User: A leucine on a target helix sits among the acidic, polar and small nonpolar residues of this site. The target is a GNAT family N-acetyltransferase from Carnobacteriaceae, and the design is a 64-residue minibinder. How do they meet?

Target: MEIRLSLVEDYPGMVAIENSIWNDLNTSSVTTYNSVAEFQLRYPTGSHLVAVENGEVLGLLGFHPPTGLAAHQRTWLLDIGILPSAQGRGVGNLLVSKLKELAKERGIHKLSLRVLGTNEGAIRFYKRHGFVEEGVLKDEFWIKDRYVEDVFMGYLLNK

Starting binder: SPNEKKTRAQLLQDLKHYYAAYARAERQFKEYKRKGKLTPATRKFFKEFLDLIEMKIRNAKAAL

A model of the two together, with the target as the first chain:
């Protein structure tokens, strides 16, 4: 299994994962990408880390500064998607470990993310990787007849 | 601004993005070809991507 930055050939597999993993428990907006080319235009080559095995994309991790503000350029906001058939194989562990390494190389100070309070598995996963809860926006989303929290988590690299 | 219309400044910025994306994709295609890395699948994907960008350039120019 190789962990590397995304290349042109990875984009069909990346879109397939994005279209297969999102639901009312793990995102506030289920988005379906109907065009691999549109996805690549929005998220150029190198915008994601990918886990690849035997030519198959098993997972992806997107990262970027949260805003265009100069003051925000030492933080990366991230998201992760794992092919359902590849879950439980440590793919997420490898992606996050590689991201931490890359972030150090590029002078990034903080990794941050937002996760729905109903996405308990992702919260536990990030806690195991040294992320801490930094805040909760209560009742932020209305999803399937209930209010759902927006949870903010962070990891500081220069500790 | 109207939901379906972009300003002239937005269109010009989009065109800069599209031309840059096109040039990058062409360079990547030539590199793959030179290194013997093109497969039928990646050749098709490059074509689809370049065709998309060409369409977006045409649409942005027409809206100016």

Advisor: All structures and binding outcomes here are computed predictions, not experimental measurements. That leucine is the target's Leu41, and binder residues His17 and Tyr18 from helix 1 and Phe49 and Lys56 from helix 2 gather around it. Binder Phe45 and Phe46 cover target Val8. The binder also makes polar links: Arg24 and Gln28 to target Thr45, Tyr32 to target Glu9, and Lys56 to target Glu38. Each step is built on and compared with the best design so far, called the reference.

User: What does Ile53Val do in helix 2?

Advisor: It gives a better predicted binder, which becomes the reference. Both isoleucine and the smaller valine only graze target Leu41, so the contacts do not explain the gain.

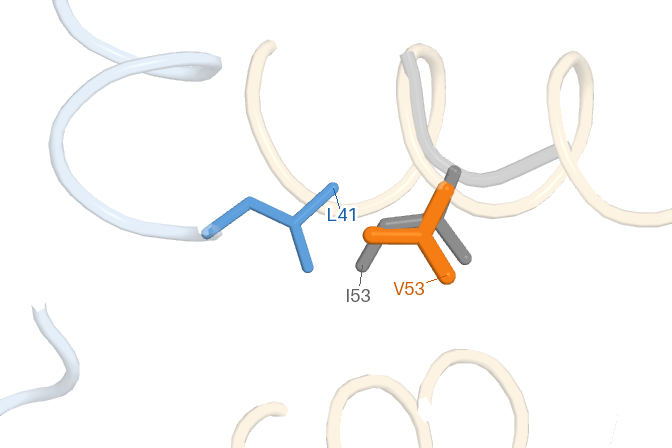
Ile53Val beside target Leu41, with the old side chain in gray, the new one in orange and target residues in blue. Each close-up shows one of several predicted models, with close polar atoms joined by dashes; the discussion ignores those that don't recur across predictions.

User: What about Arg34Glu in helix 1 together with Phe49Leu in helix 2?

Advisor: The pair makes a far poorer predicted binder and is dropped. Position 34 has no lasting target contact with either residue. Binder Phe49 lies across target Ala37, Gln40 and Leu41, whereas leucine misses Ala37. Binder Leu52 picks up Leu41, but His17 leaves it, and Arg24 loses its hydrogen bonds to target Thr45. The ring may cover this patch more fully, though the step cannot separate the two replacements.

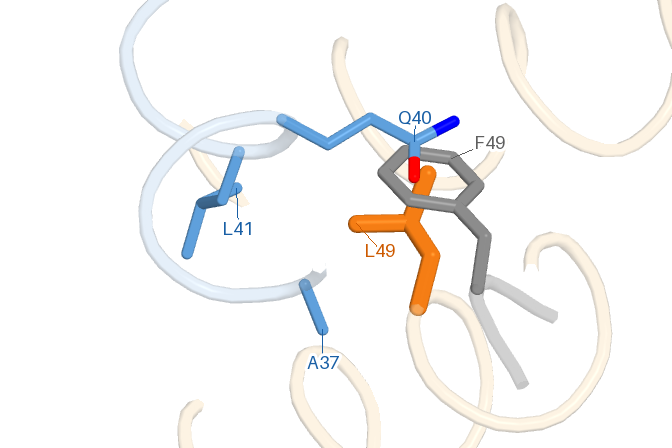
Phe49Leu with target Ala37, Gln40 and Leu41.

User: How does Thr42Arg in helix 2 fare?

Advisor: This is a much poorer predicted binder, so threonine stays. Threonine only brushes target Glu9, while arginine forms a salt bridge with it and rests against target Val8. Binder Arg24 also gains contact with target Pro44. However, binder Tyr32 loses both its hydrogen bond and its packing with Glu9, which suggests that the new salt bridge displaces a more valuable interaction.

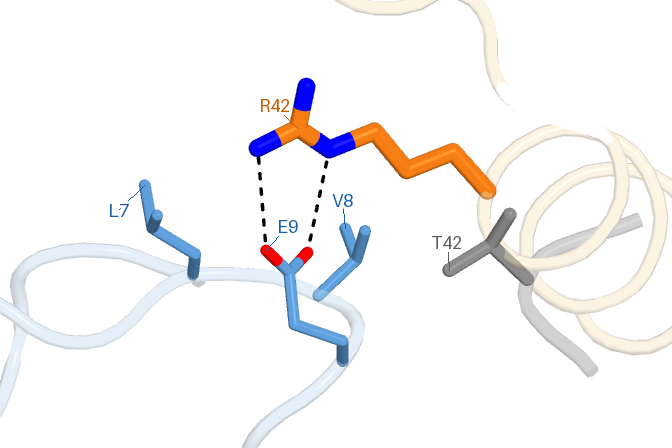
Thr42Arg with target Leu7, Val8 and Glu9.

User: And Lys56Gln, farther along that helix?

Advisor: The result is a far poorer predicted binder, and the reference stands. Lysine pairs its charge with target Glu38 and lays its carbon chain against target Leu41. The shorter, neutral glutamine loses Glu38 and hardly reaches Leu41. Binder His17 also slips off Leu41, and Phe45 off target Glu9, which it touches in the reference. Position 56 appears to need both a polar link and packing.

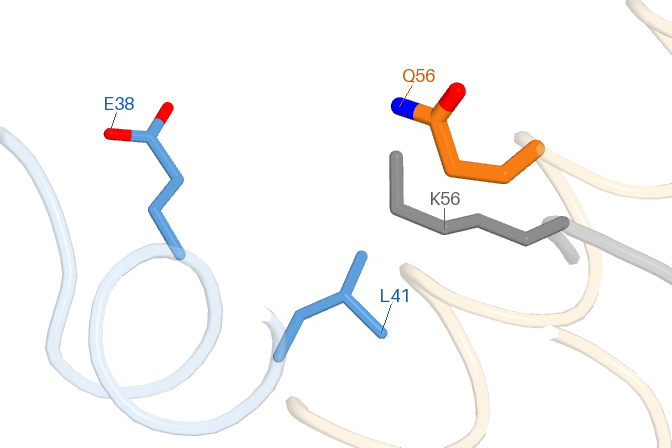
Lys56Gln with target Glu38 and Leu41.

User: What happens with Arg24Leu and Tyr32Asn, both in helix 1?

Advisor: Together they yield a poorer predicted binder, and neither is kept. Leucine cannot make arginine's hydrogen bonds to target Thr45. Asparagine scarcely reaches target Glu9, whereas tyrosine hydrogen-bonds to it and leans against both it and Val8. Binder Gln28 gains packing with Thr45, while Phe45 loses Glu9. Because both positions change at once, the loss cannot be assigned to either.

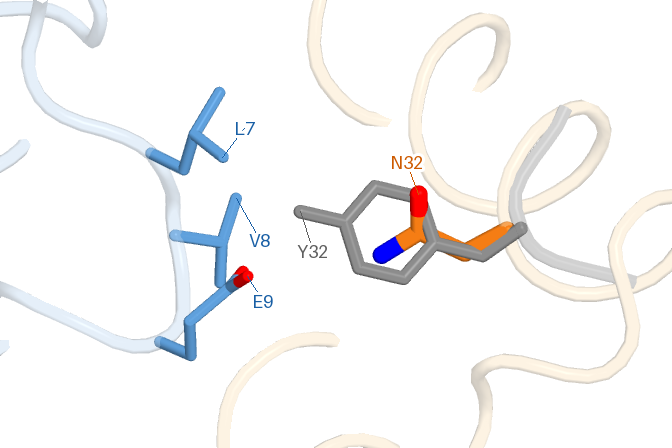
Tyr32Asn with target Leu7, Val8 and Glu9.

User: Between those positions, what does Gln28Thr do?

Advisor: It makes a poorer predicted binder, so glutamine remains. The hydrogen bond to target Thr45 gives way to a faint touch on target Val8. Binder Tyr32 also loses Val8, and Phe45 loses target Glu9. Threonine is polar too, but probably too short to span the gap to Thr45.

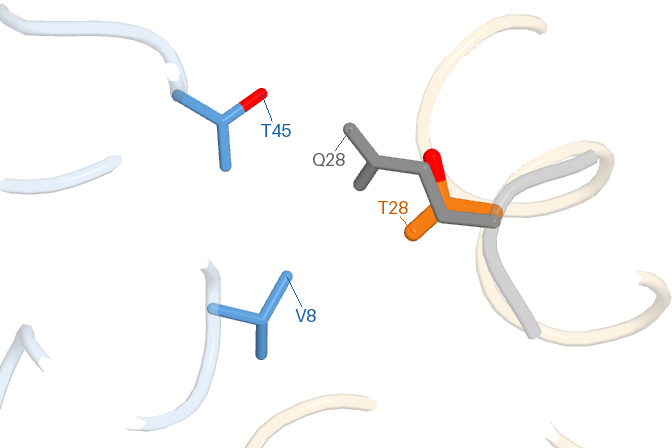
Gln28Thr with target Val8 and Thr45.

User: What comes of Phe49Arg?

Advisor: A far poorer predicted binder, which is set aside. The variant cannot be placed reliably on the target, so there are no new contacts to describe. A plausible inference is that a flexible, charged side chain is ill suited to the largely nonpolar surface that phenylalanine covers at target Ala37, Gln40 and Leu41.

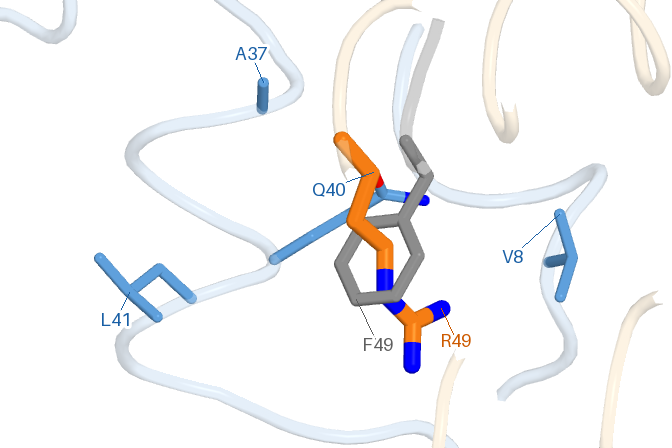
Phe49Arg with target Val8, Ala37, Gln40 and Leu41.

User: How about Ala21Gly in helix 1?

Advisor: This variant is a much poorer predicted binder, and alanine is retained. Its light touch on target Leu41 disappears with the methyl group. Binder Arg24 trades its hydrogen bonds to target Thr45 for contact with Pro44, and binder Tyr32 leaves target Val8. Glycine tends to loosen helices, so the cost may lie in how helix 1 is held more than in any single contact.

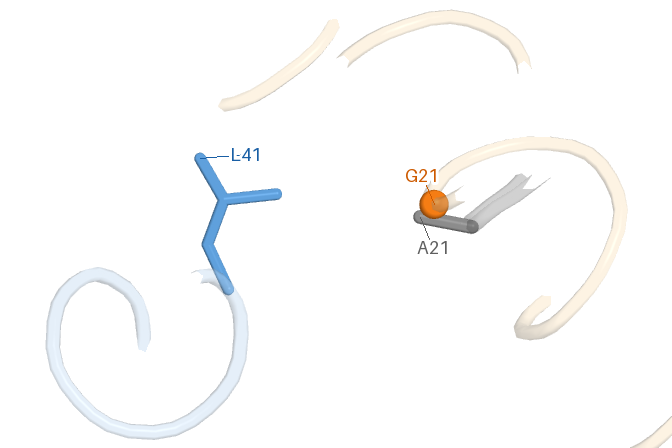
Ala21Gly with target Leu41.

User: What about Pro2Glu in the opening loop with Glu54Lys in helix 2?

Advisor: The combination is a better predicted binder, and both replacements join Val53 in the reference. Neither original residue has a stable target contact, nor does Lys54. Binder Glu2 comes near target Glu38, a pairing of like charges that would normally be unfavorable. The contacts leave the improvement unexplained, and neither replacement can be credited alone.

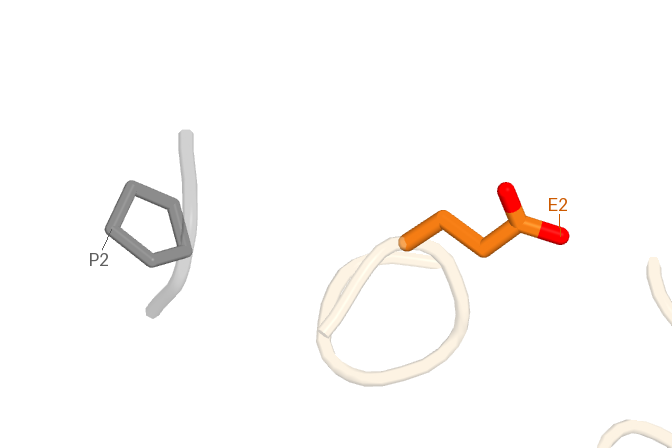
Pro2Glu, with the old binder overlaid on the new pose and no target residue near enough to draw.

User: What is the effect of Tyr32Phe?

Advisor: The design becomes a far poorer predicted binder, so tyrosine stays. Phenylalanine still meets target Val8 but loses the hydrogen bond and packing with target Glu9. Elsewhere in the binder, Lys37 forms a salt bridge with Glu9, Phe45 moves from Glu9 to target Tyr11 and Val36, and Glu2 is no longer near target Glu38. These shifts do not compensate. Since only a hydroxyl is removed, its bond to Glu9 probably helps seat this end of the binder.

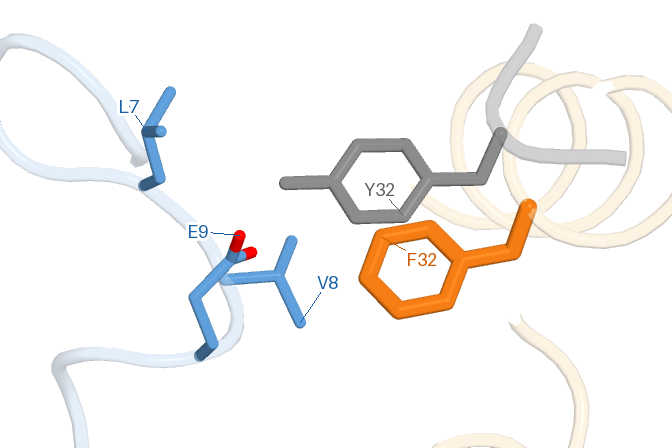
Tyr32Phe with target Leu7, Val8 and Glu9.

User: And His17Asp in helix 1?

Advisor: Predicted binding is about the same, and the reference is unchanged. Histidine rests against target Leu41 and, in this comparison, hydrogen-bonds to its backbone. Aspartate makes no persistent contact, so those interactions seem to add little.

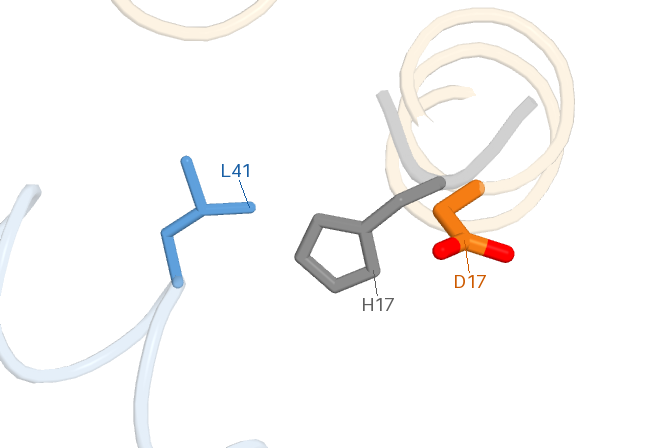
His17Asp with target Leu41.

User: How does Phe45Leu in helix 2 turn out?

Advisor: It is a better predicted binder and is carried forward as the reference. Before the replacement, phenylalanine lies against target Glu9 and Pro12, while leucine settles against Val8 and Pro12. Binder Arg24 gains packing with target Thr45, and Tyr32 gives up Val8. The branched aliphatic side chain may fit the nonpolar valine and proline surface better than the ring does.

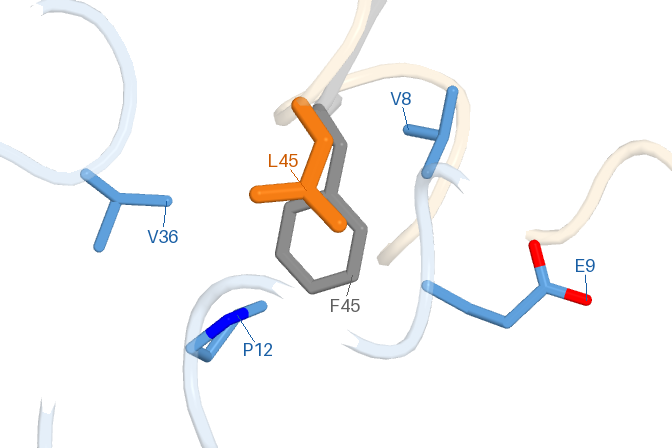
Phe45Leu with target Val8, Glu9, Pro12 and Val36.

User: What does Lys56His do?

Advisor: It gives a comparable predicted binder, so the reference keeps lysine. Histidine replaces the salt bridge to target Glu38 with a hydrogen bond and stays against target Leu41, while binder Glu2 no longer sits near Glu38. Set beside glutamine, this suggests that engaging both target residues matters more than having a salt bridge.

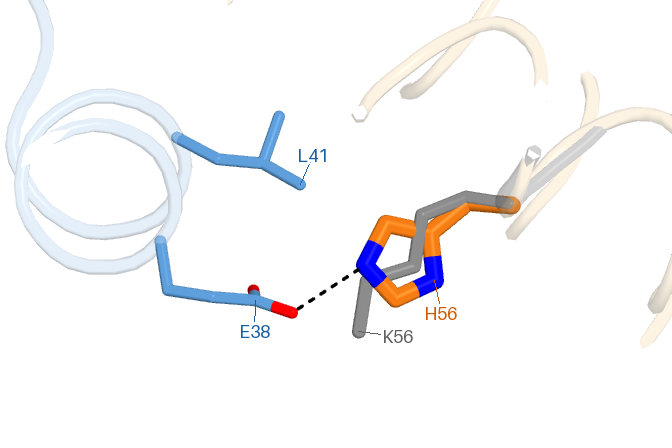
Lys56His with target Glu38 and Leu41.

User: What if His17Asp is combined with Gln28Glu?

Advisor: That is neither a better nor a poorer predicted binder, and the pair is not adopted. Aspartate again gives up target Leu41, while glutamate preserves the hydrogen bond to target Thr45. Glutamate matches glutamine in length, which fits the idea that position 28 depends on reach.

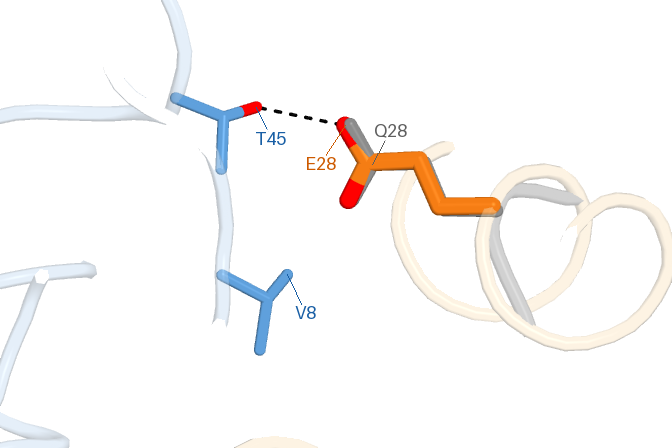
Gln28Glu with target Val8 and Thr45.

User: And Arg24Gly?

Advisor: Predicted binding hardly changes, and arginine stays in the reference. Glycine loses all of arginine's contacts with target Thr45, including the packing and the hydrogen bonds to its backbone and side chain. The contacts do not explain this tolerance, but those bonds appear dispensable here. That points toward Tyr32Asn as the costlier part of the earlier pair, although the reference and the replacement at position 24 both differ.

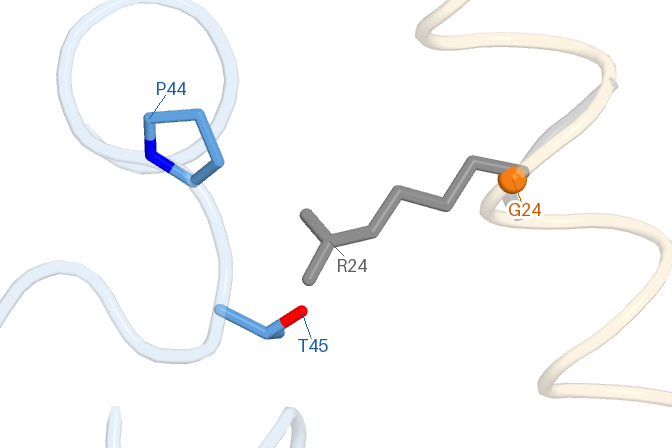
Arg24Gly with target Pro44 and Thr45.

User: What happens with His17Met?

Advisor: The variant is about level with the reference as a predicted binder and is not taken up. Although nonpolar, methionine does not maintain histidine's contact with target Leu41 or find another. As with aspartate, this implies that little depends on that contact.

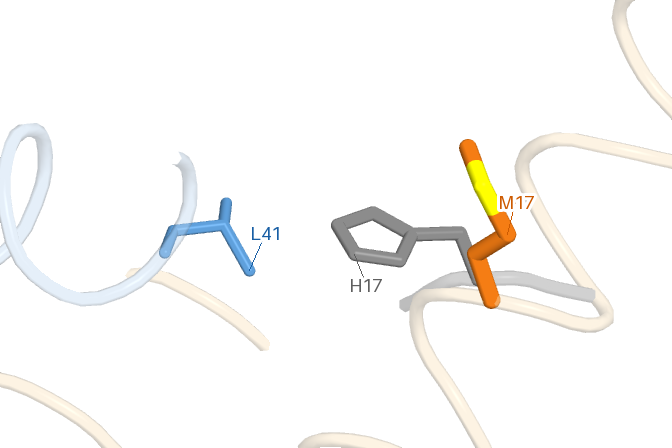
His17Met with target Leu41.

User: Which design is best overall, and what does this target want from a binder?

Advisor: The best carries Pro2Glu, Phe45Leu, Ile53Val and Glu54Lys. It is a far better predicted binder than the start, and its interface is modelled with confidence.

Final binder: SENEKKTRAQLLQDLKHYYAAYARAERQFKEYKRKGKLTPATRKLFKEFLDLVKMKIRNAKAAL

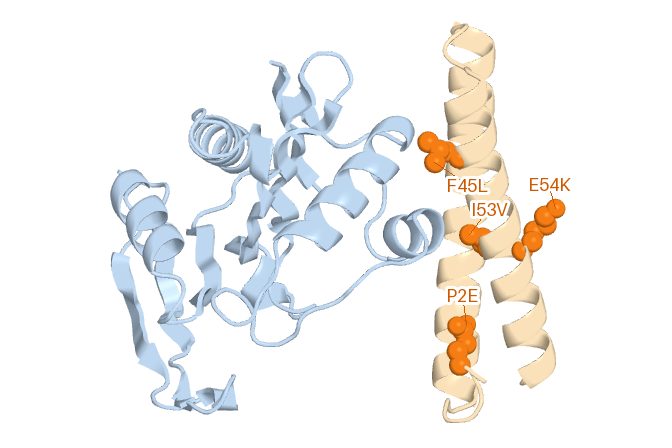
The whole final complex, with the target in pale blue, the binder in pale orange and side chains that differ from the start as orange spheres.

For nonpolar coverage, the predictions favor phenylalanine at binder position 49, over target Ala37, Gln40 and Leu41, and leucine at 45, against target Val8 and Pro12. Near Leu41, they prefer alanine to glycine at binder position 21 and valine to isoleucine at 53. Binder Tyr18, Phe46 and Leu52 also line the interface, but no step tests them.

For polar links, they favor tyrosine at binder position 32 for target Glu9, a hydrogen-bonding side chain of glutamine's length at 28 for target Thr45, and lysine or histidine at 56 to engage target Glu38 and Leu41 together. Binder positions 17 and 24 tolerate losing their contacts, and Glu2 with Lys54 is favored as a pair for no evident reason.

The changes to avoid, on these predictions, are arginine at binder position 49 or 42, glycine at 21, loss of the hydroxyl at 32, and side chains at 28 or 56 that fail to reach their partners on the target.